# Fitting a minibinder to TsaE

A tyrosine on one of the target's helices is the landmark of this site, with acidic side chains nearby and a greasy patch of tryptophan and methionine alongside. The target is the tRNA threonylcarbamoyladenosine biosynthesis protein TsaE from Acetobacteraceae, and the binder is an 80-residue miniprotein. All structures and binding effects described here come from computation, and none has been measured.

Target sequence: MRIYLKDQAATESLASFLAERCRLGDSFALSGALGTGKSTFSRAFLRHLCRDPSMEVPSPSFALVQPYDTPVGPAYHYDLWRLDGPDALYELAWDDACSGIMLVEWPERAEDMLPHDALHLVFNYDDTSEEQRIVDVQGWPKERLDGLPL

Starting binder: MSLELVKEFDTSLDAYRYLKARGVRLPADSSVEFEAEGETVEKKYAFYNPATGEYFVRYKKNGKVYLYRIERSALRFLPR

Predicted complex (target, then binder):
């Protein structure tokens, strides 16, 4: 499914929509180059999930993982850019995160440690607009995405 | 041979869950090197069971994941 996001607010609305519908055991794999909206998505997702619209969401690029206590259960935000091979996930609470709600930036670094049923969001620039983004969404049954604002 | 096949898996996540259930850990923070199927394989970590003293390595080939028990003497711990 391809979605056109006109601006940052559209990226935040997508994140809120998915956060409202997510369940424990859901994983969100966020791919795309720097500046395509992954951090905007992650921040809005976690703010919605935690019921705290002003919460600081620092990138876990150094620590690799940041856990969150949310009303719907534990959530984990990974940035795997600096990951030293997929075996390193063994000591980063990965099994607990797969059972909770998991956001993964740079999911390619996890290789086949990534759950099969992860929702993949691939963010791209739109060559026709500096503000617009394109996100390709794959991995869930279409029924789970019903009501998505397109 | 220094490698003994323990189990095959479809994914590294399945192998990880198998090891976790058995109390296996990542004891070393140094890169390791071992020989498998005529090639030198470099990994960031080996797996270690503190209860048994056994070492394990995960080896991926042709879309399958192999978990090997390995003699510690067959692991070369590389300097950082």
């Amino acid at each position: 499914m391809r979605i056109y996001l006109k601006d940052q607010a559209a990226t935040e609305s997508l994140a809120s929509f998915l956060a409202e519908r997510c369940r424990l055991g859901d994983s969100f794999a966020l791919s795309g180059a720097l500046g395509t909206g992954k951090s905007t998505f992650s921040r809005a997702f976690l703010r919605h999930l935690c019921r705290d619209p002003s919460m600081e969401v620092p990138s876990p690029s150094f620590a690799l993982v940041q856990p969150y206590d949310t009303p719907v259960g534990p959530a984990y935000h990974y940035d795997l850019w600096r990951l030293d091979g997929p075996d390193a996930l063994y000591e980063l609470a990965w099994d607990d995160a797969c059972s909770g709600i998991m956001l993964v930036e740079w999911p390619e670094r996890a290789e086949d440690m990534l759950p099969h049923d992860a929702l993949h969001l691939v963010f791209n620039y739109d060559d026709t607009s500096e503000e617009q983004r394109i996100v390709d969404v794959q991995g869930w049954p279409k029924e789970r995405l019903d009501g998505l604002p397109l | 041979m220094s490698l003994e096949l323990v189990k095959e898996f479809d994914t590294s996540l399945d192998a990880y869950r198998y090891l976790k259930a058995r109390g296996v850990r990542l004891p070393a923070d140094s890169s390791v090197e071992f020989e498998a199927e005529g090639e030198t394989v470099e990994k960031k970590y080996a797996f270690y069971n503190p209860a048994t003293g056994e070492y394990f390595v995960r080896y991926k080939k042709n879309g399958k994941v192999y978990l090997y028990r390995i003699e510690r003497s067959a692991l070369r711990f590389l300097p950082r």

Every residue numbered above 80 belongs to the target, and the rest are the binder's. At the start, the binder's first helix lies against that tyrosine, Tyr90, and against Trp94, Asp95 and Met113, while its strands and loops reach Asp87, Glu91 and Asp112. Each round applies one or two substitutions to the current lead, the best design so far.

## Around the target's Tyr90

Round 1 changes valine 24 to leucine and lysine 43 to phenylalanine. The pair is computed to be unfavorable, and the starting design stays. Val24 hydrogen-bonds to Tyr90 through its backbone, and Lys43 only grazes Asp87. The variant cannot be placed reliably on the target, so neither substitution can be singled out.

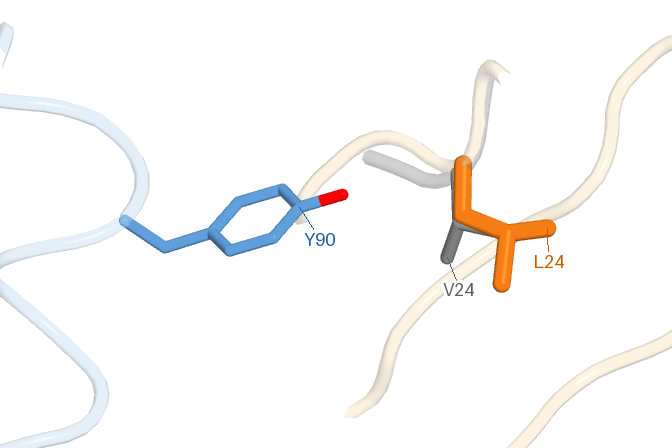
Valine 24 to leucine near Tyr90, overlaid on the earlier pose, with the old side chain gray, the new one orange and target residues blue. These views use one predicted model apiece and draw its polar contacts as dashes; the discussion ignores those that don't recur across predictions.

In round 2, tyrosine 16 to methionine makes the design more likely to bind, by the model, and it becomes the current lead. The tyrosine in the first helix hydrogen-bonded to the backbone of Tyr90 and Asp95. Methionine gives that up but still touches both residues, along with Trp94 and Met113. A flexible, nonpolar chain may settle into this patch more easily than a rigid ring.

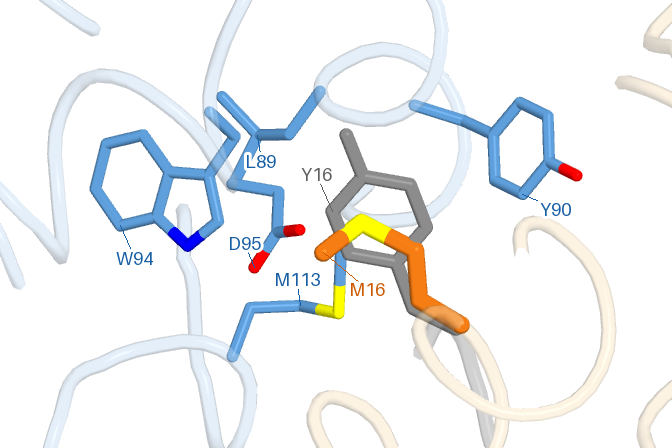
Tyrosine 16 to methionine among Leu89, Tyr90, Trp94, Asp95 and Met113.

Round 3 pairs leucine 19 to methionine with alanine 46 to lysine. This is computed to be favorable, and both are kept. Met19 rests against Tyr90 as the leucine did, while strand position 46 has no lasting target contact either way. Next door, Tyr45 gains a hydrogen bond to the backbone of Asp84. The credit cannot be divided between the substitutions.

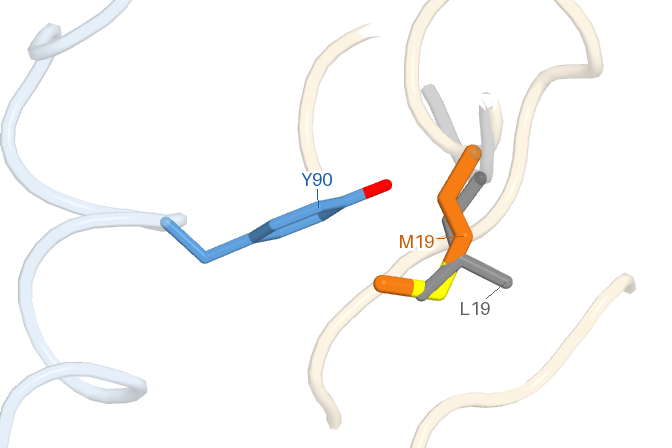
Leucine 19 to methionine beside Tyr90.

Alanine 36 to valine, in round 4, is computed to be neutral and is not adopted. Neither side chain at this strand position engages the target.

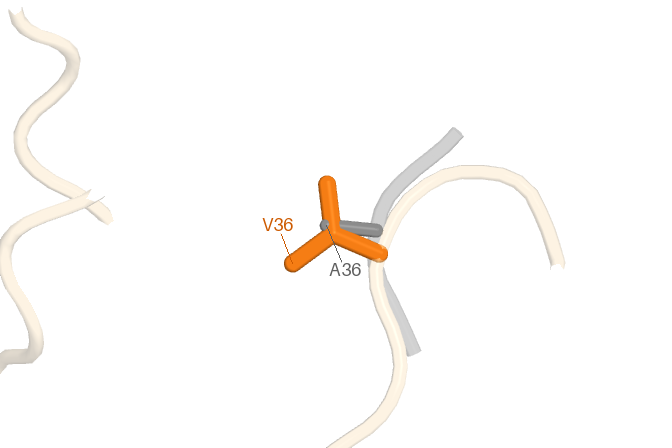
Alanine 36 to valine, with no target residue close enough to draw.

Round 5 takes methionine 19 to asparagine, which leaves the design far less likely to bind, by the model. Asparagine loses touch with Tyr90 and the binder shifts. Lys20 trades its hydrogen bonds with Tyr90 for a salt bridge to Asp96, Arg17 loses its salt bridge to Asp95, and Arg58 picks up a hydrogen bond to Tyr90. Since leucine and methionine both reach the ring, position 19 seems to need nonpolar bulk. Met19 stays.

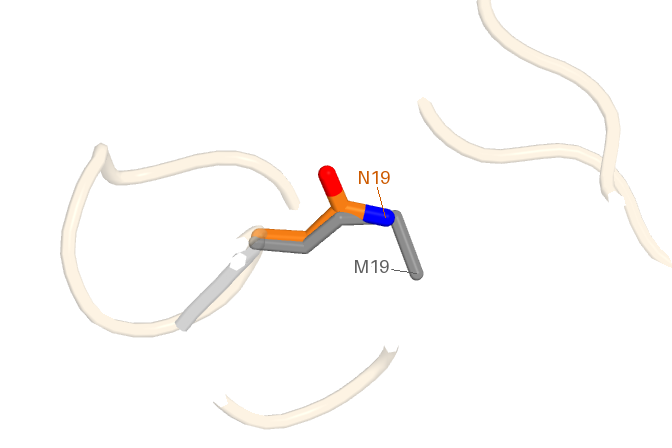
Methionine 19 to asparagine, with the old binder overlaid on the new pose and no target residue close enough to draw.

## The first helix and neighboring strands

Round 6 combines methionine 16 to tyrosine with arginine 25 to leucine. The result is computed to be unfavorable and is set aside. Tyr16 recovers its hydrogen bonds to the backbone of Tyr90 and Asp95, while strand position 25 loses a faint contact with Glu91. Leu25 may share the blame, but the outcome agrees with round 2 that those hydrogen bonds bring no net advantage.

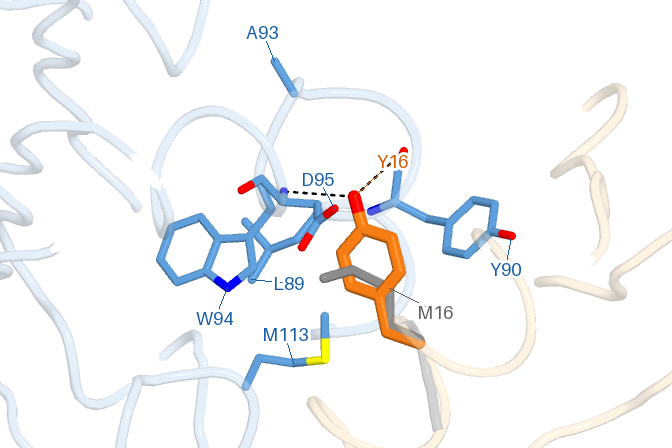
Methionine 16 to tyrosine, with Tyr90, Trp94, Asp95 and Met113 among the surrounding residues.

With lysine 20 to tyrosine, round 7 is computed to be strongly unfavorable. Lys20 lies along Tyr90 and hydrogen-bonds with it, backbone to side chain in both directions. The variant has no dependable placement, so the cause is an inference: a stiff ring probably cannot copy that close fit. The lysine is retained.

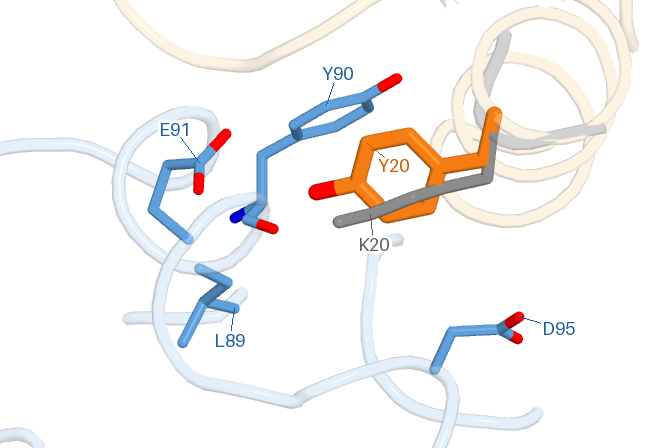
Lysine 20 to tyrosine near Leu89, Tyr90, Glu91 and Asp95, overlaid on the earlier pose.

Round 8 introduces arginine 17 to phenylalanine and phenylalanine 47 to tyrosine. By the model, this variant is much less likely to bind, and it is dropped. In the current lead, Arg17 forms a salt bridge with Asp95, and Phe47 sits on a strand against Asp87 and Tyr90. Phenylalanine cannot pair with an acid, but with no trustworthy structure this round cannot assign the cause.

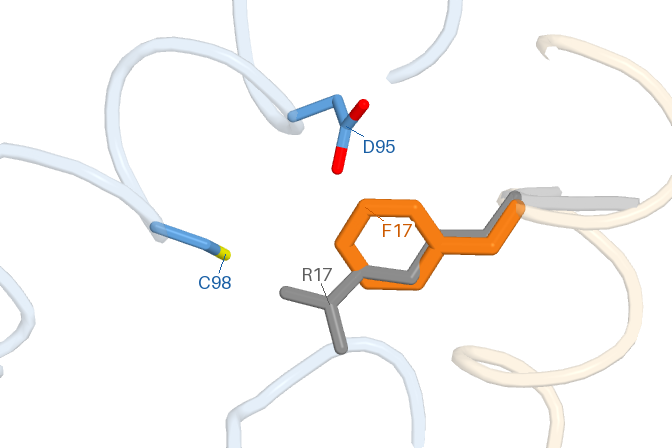
Arginine 17 to phenylalanine near Asp95 and Cys98, overlaid on the earlier pose.

Leucine 13 to phenylalanine, in round 9, is computed to be unfavorable, so leucine stays. Both residues touch Met113 and make a backbone hydrogen bond with Asp112, but the ring meets Cys98 in place of Pro115. The smaller, branched side chain appears to fit this end of the patch better.

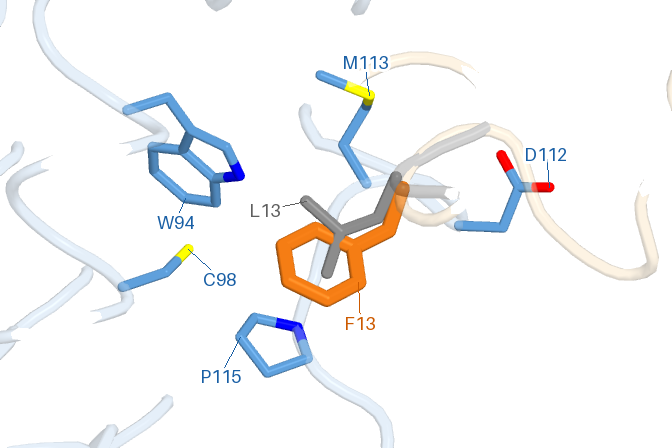
Leucine 13 to phenylalanine among Trp94, Cys98, Asp112, Met113 and Pro115.

Round 10 changes valine 65 to phenylalanine, and the model makes binding far less likely. Val65, on a strand, only brushes Asp112, and the variant finds no convincing position on the target. A large ring might crowd the interface or the binder's own fold, though so faint a contact explains little. Valine remains.

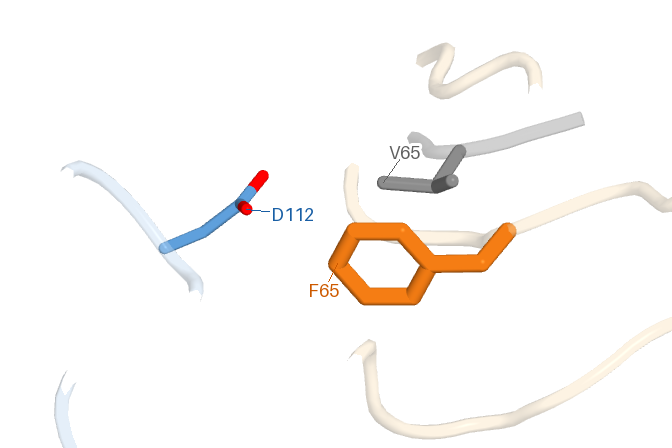
Valine 65 to phenylalanine near Asp112.

## The strand beside the target's Glu91

Round 11 brings proline 27 to leucine and alanine 28 to arginine. Together they are computed to be favorable and give a new lead. Arg28 reaches from its loop to form a salt bridge with Glu91, while position 27 stays clear of the target. Leu26 adds a contact with Asp87 and loses its backbone hydrogen bond to Glu91, and Met16 exchanges Asp95 for Leu89. Either the new charge or the removal of proline could be responsible.

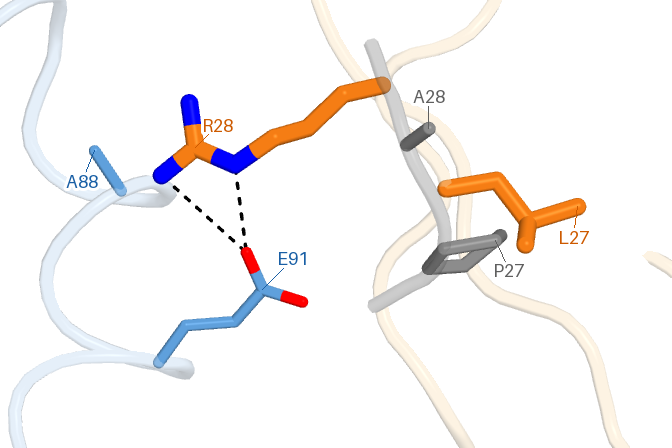
Alanine 28 to arginine and proline 27 to leucine, with Ala88 and Glu91.

In round 12, leucine 26 to tryptophan is computed to be highly unfavorable and is discarded. Tryptophan keeps the leucine's contacts with Asp87, Tyr90 and Glu91 and adds Ala88. However, Lys44 loses a salt bridge with Asp84, Tyr45 leaves Ala88, and Met16 slips from Leu89 back to Asp95. The bulky ring seems to gain its contact by unseating other parts of the binder.

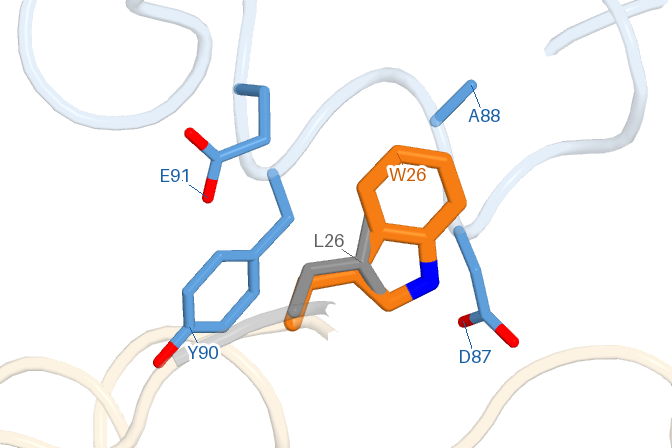
Leucine 26 to tryptophan against Asp87, Ala88, Tyr90 and Glu91.

Round 13 tries leucine 26 to tryptophan together with alanine 36 to valine. This design is less likely to bind than the current lead, by the model, and is not kept. Trp26 makes the same contacts and Met16 again leaves Leu89. Tyr45 loses its hydrogen bond to Asp84, while Thr11 and Leu13 gain contacts with Asp112. Val36 is away from the target, so why the penalty is milder remains unclear.

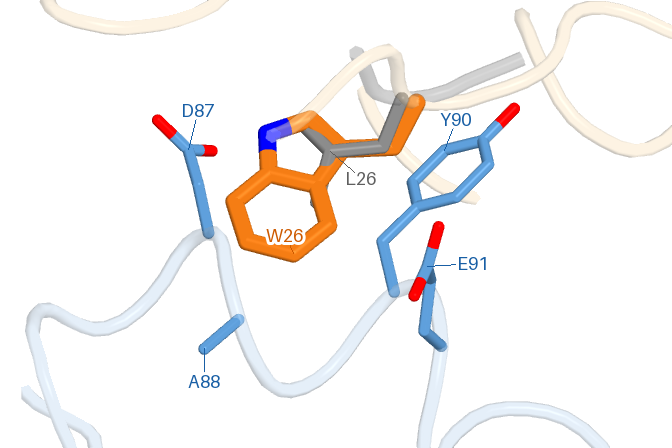
Leucine 26 to tryptophan in the Val36 variant, with Asp87, Ala88, Tyr90 and Glu91.

Round 14 couples leucine 26 to tryptophan with phenylalanine 56 to tyrosine, and is computed to be strongly unfavorable. Strand position 56 makes no sustained target contact, and the losses repeat those of round 12, pointing again to the tryptophan. The current lead is unchanged.

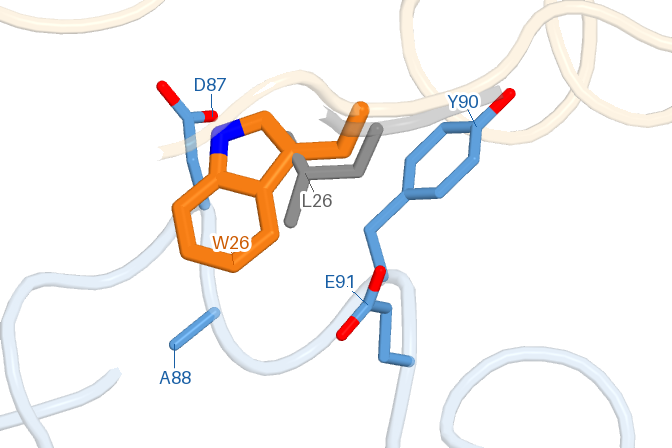
Leucine 26 to tryptophan in the Tyr56 variant, with Asp87, Ala88, Tyr90 and Glu91.

## The target's acidic side chains

Phenylalanine 47 to tyrosine, in round 15, is computed to be favorable and is carried forward. The ring still lies against Asp87 and Tyr90, and its new hydroxyl can donate the hydrogen bond that appears with Asp87. Leu13 also regains its backbone bond to Asp112. This casts suspicion on Phe17 in round 8, although the lead has changed since then.

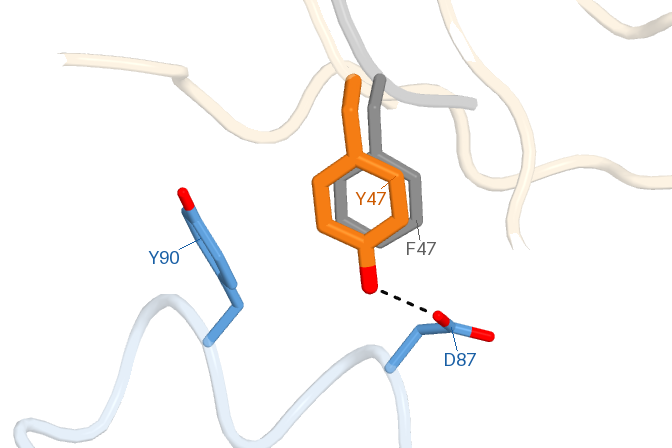
Phenylalanine 47 to tyrosine beside Asp87 and Tyr90.

Round 16 makes two substitutions, tyrosine 47 to phenylalanine and arginine 58 to tyrosine. The model rates the variant far less likely to bind, and it is rejected. It gives up both the hydroxyl and the salt-bridging arginine that hold Asp87, and no reliable complex emerges. Earlier leads managed with Phe47, so losing Arg58 is plausibly the larger cost.

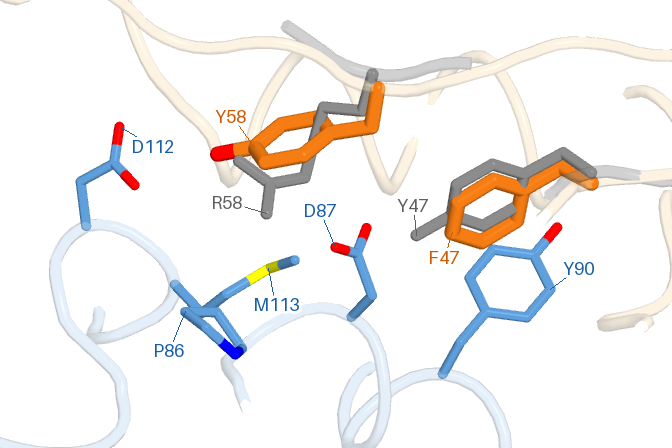
Arginine 58 to tyrosine and tyrosine 47 to phenylalanine near Pro86, Asp87, Tyr90, Asp112 and Met113, overlaid on the earlier pose.

In round 17, arginine 28 to alanine is computed to make no real difference, and the arginine stays. By now it only skims Glu91, and alanine loses even that. The salt bridge looks dispensable, which suggests that Leu27 may have mattered more in round 11.

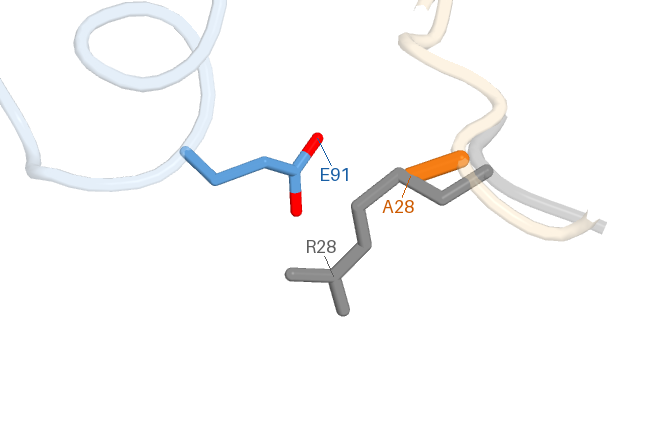
Arginine 28 to alanine near Glu91.

Round 18 changes lysine 60 to proline and valine 65 to isoleucine. The design is about as likely to bind as before, by the model, so the current lead stands. Strand position 60 still touches Asp112 but loses its salt bridge, and Ile65 is as marginal as valine. Ser12 rearranges its hydrogen bonding with Asp112, Leu13 loses its backbone bond there but reaches Asp95, and Arg17 bonds to Ser99. These gains and losses may offset each other.

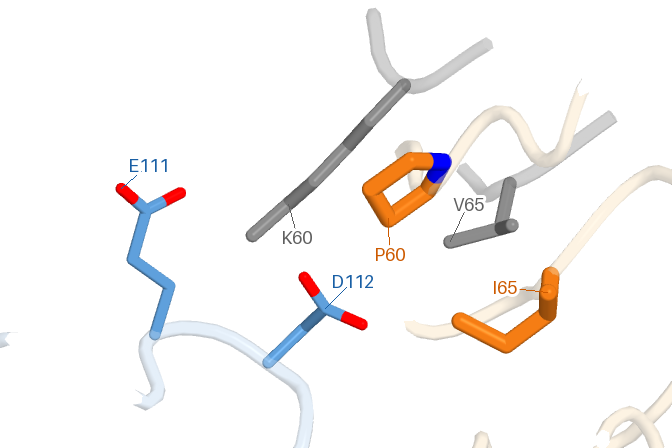
Lysine 60 to proline and valine 65 to isoleucine near Glu111 and Asp112.

## The whole interface

The best design is the lead from round 15: MSLELVKEFDTSLDAMRYMKARGVRLLRDSSVEFEAEGETVEKKYKYYNPATGEYFVRYKKNGKVYLYRIERSALRFLPR

It differs from the start by Met16, Met19, Leu27, Arg28, Lys46 and Tyr47. By the model it is far more likely to bind, and its interface is predicted with confidence.

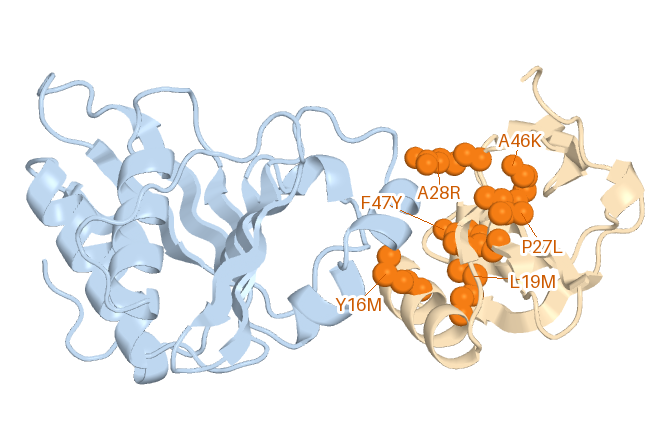
The final complex, with the target pale blue, the binder pale orange and the side chains that differ from the start as orange spheres.

The predictions favor a binder that surrounds the target's Tyr90 with moderately sized side chains: Met19 and Leu26 for nonpolar contact, and Lys20 for both contact and hydrogen bonding. On the adjoining patch, they prefer flexible Met16 against Leu89, Trp94 and Met113, and Leu13 against Cys98, Met113 and Pro115.

Among the target's acids, Asp87 appears most important, served by the hydroxyl of Tyr47 and the charge of Arg58. Lys44 and Tyr45 meet Asp84, and Ser12 hydrogen-bonds to Asp112, while the salt bridges from positions 28 and 60 look optional. The computed results argue against a short polar residue at position 19 and against aromatic rings at 13, 16, 20, 26 and 65, and probably at 17 and 58 as well.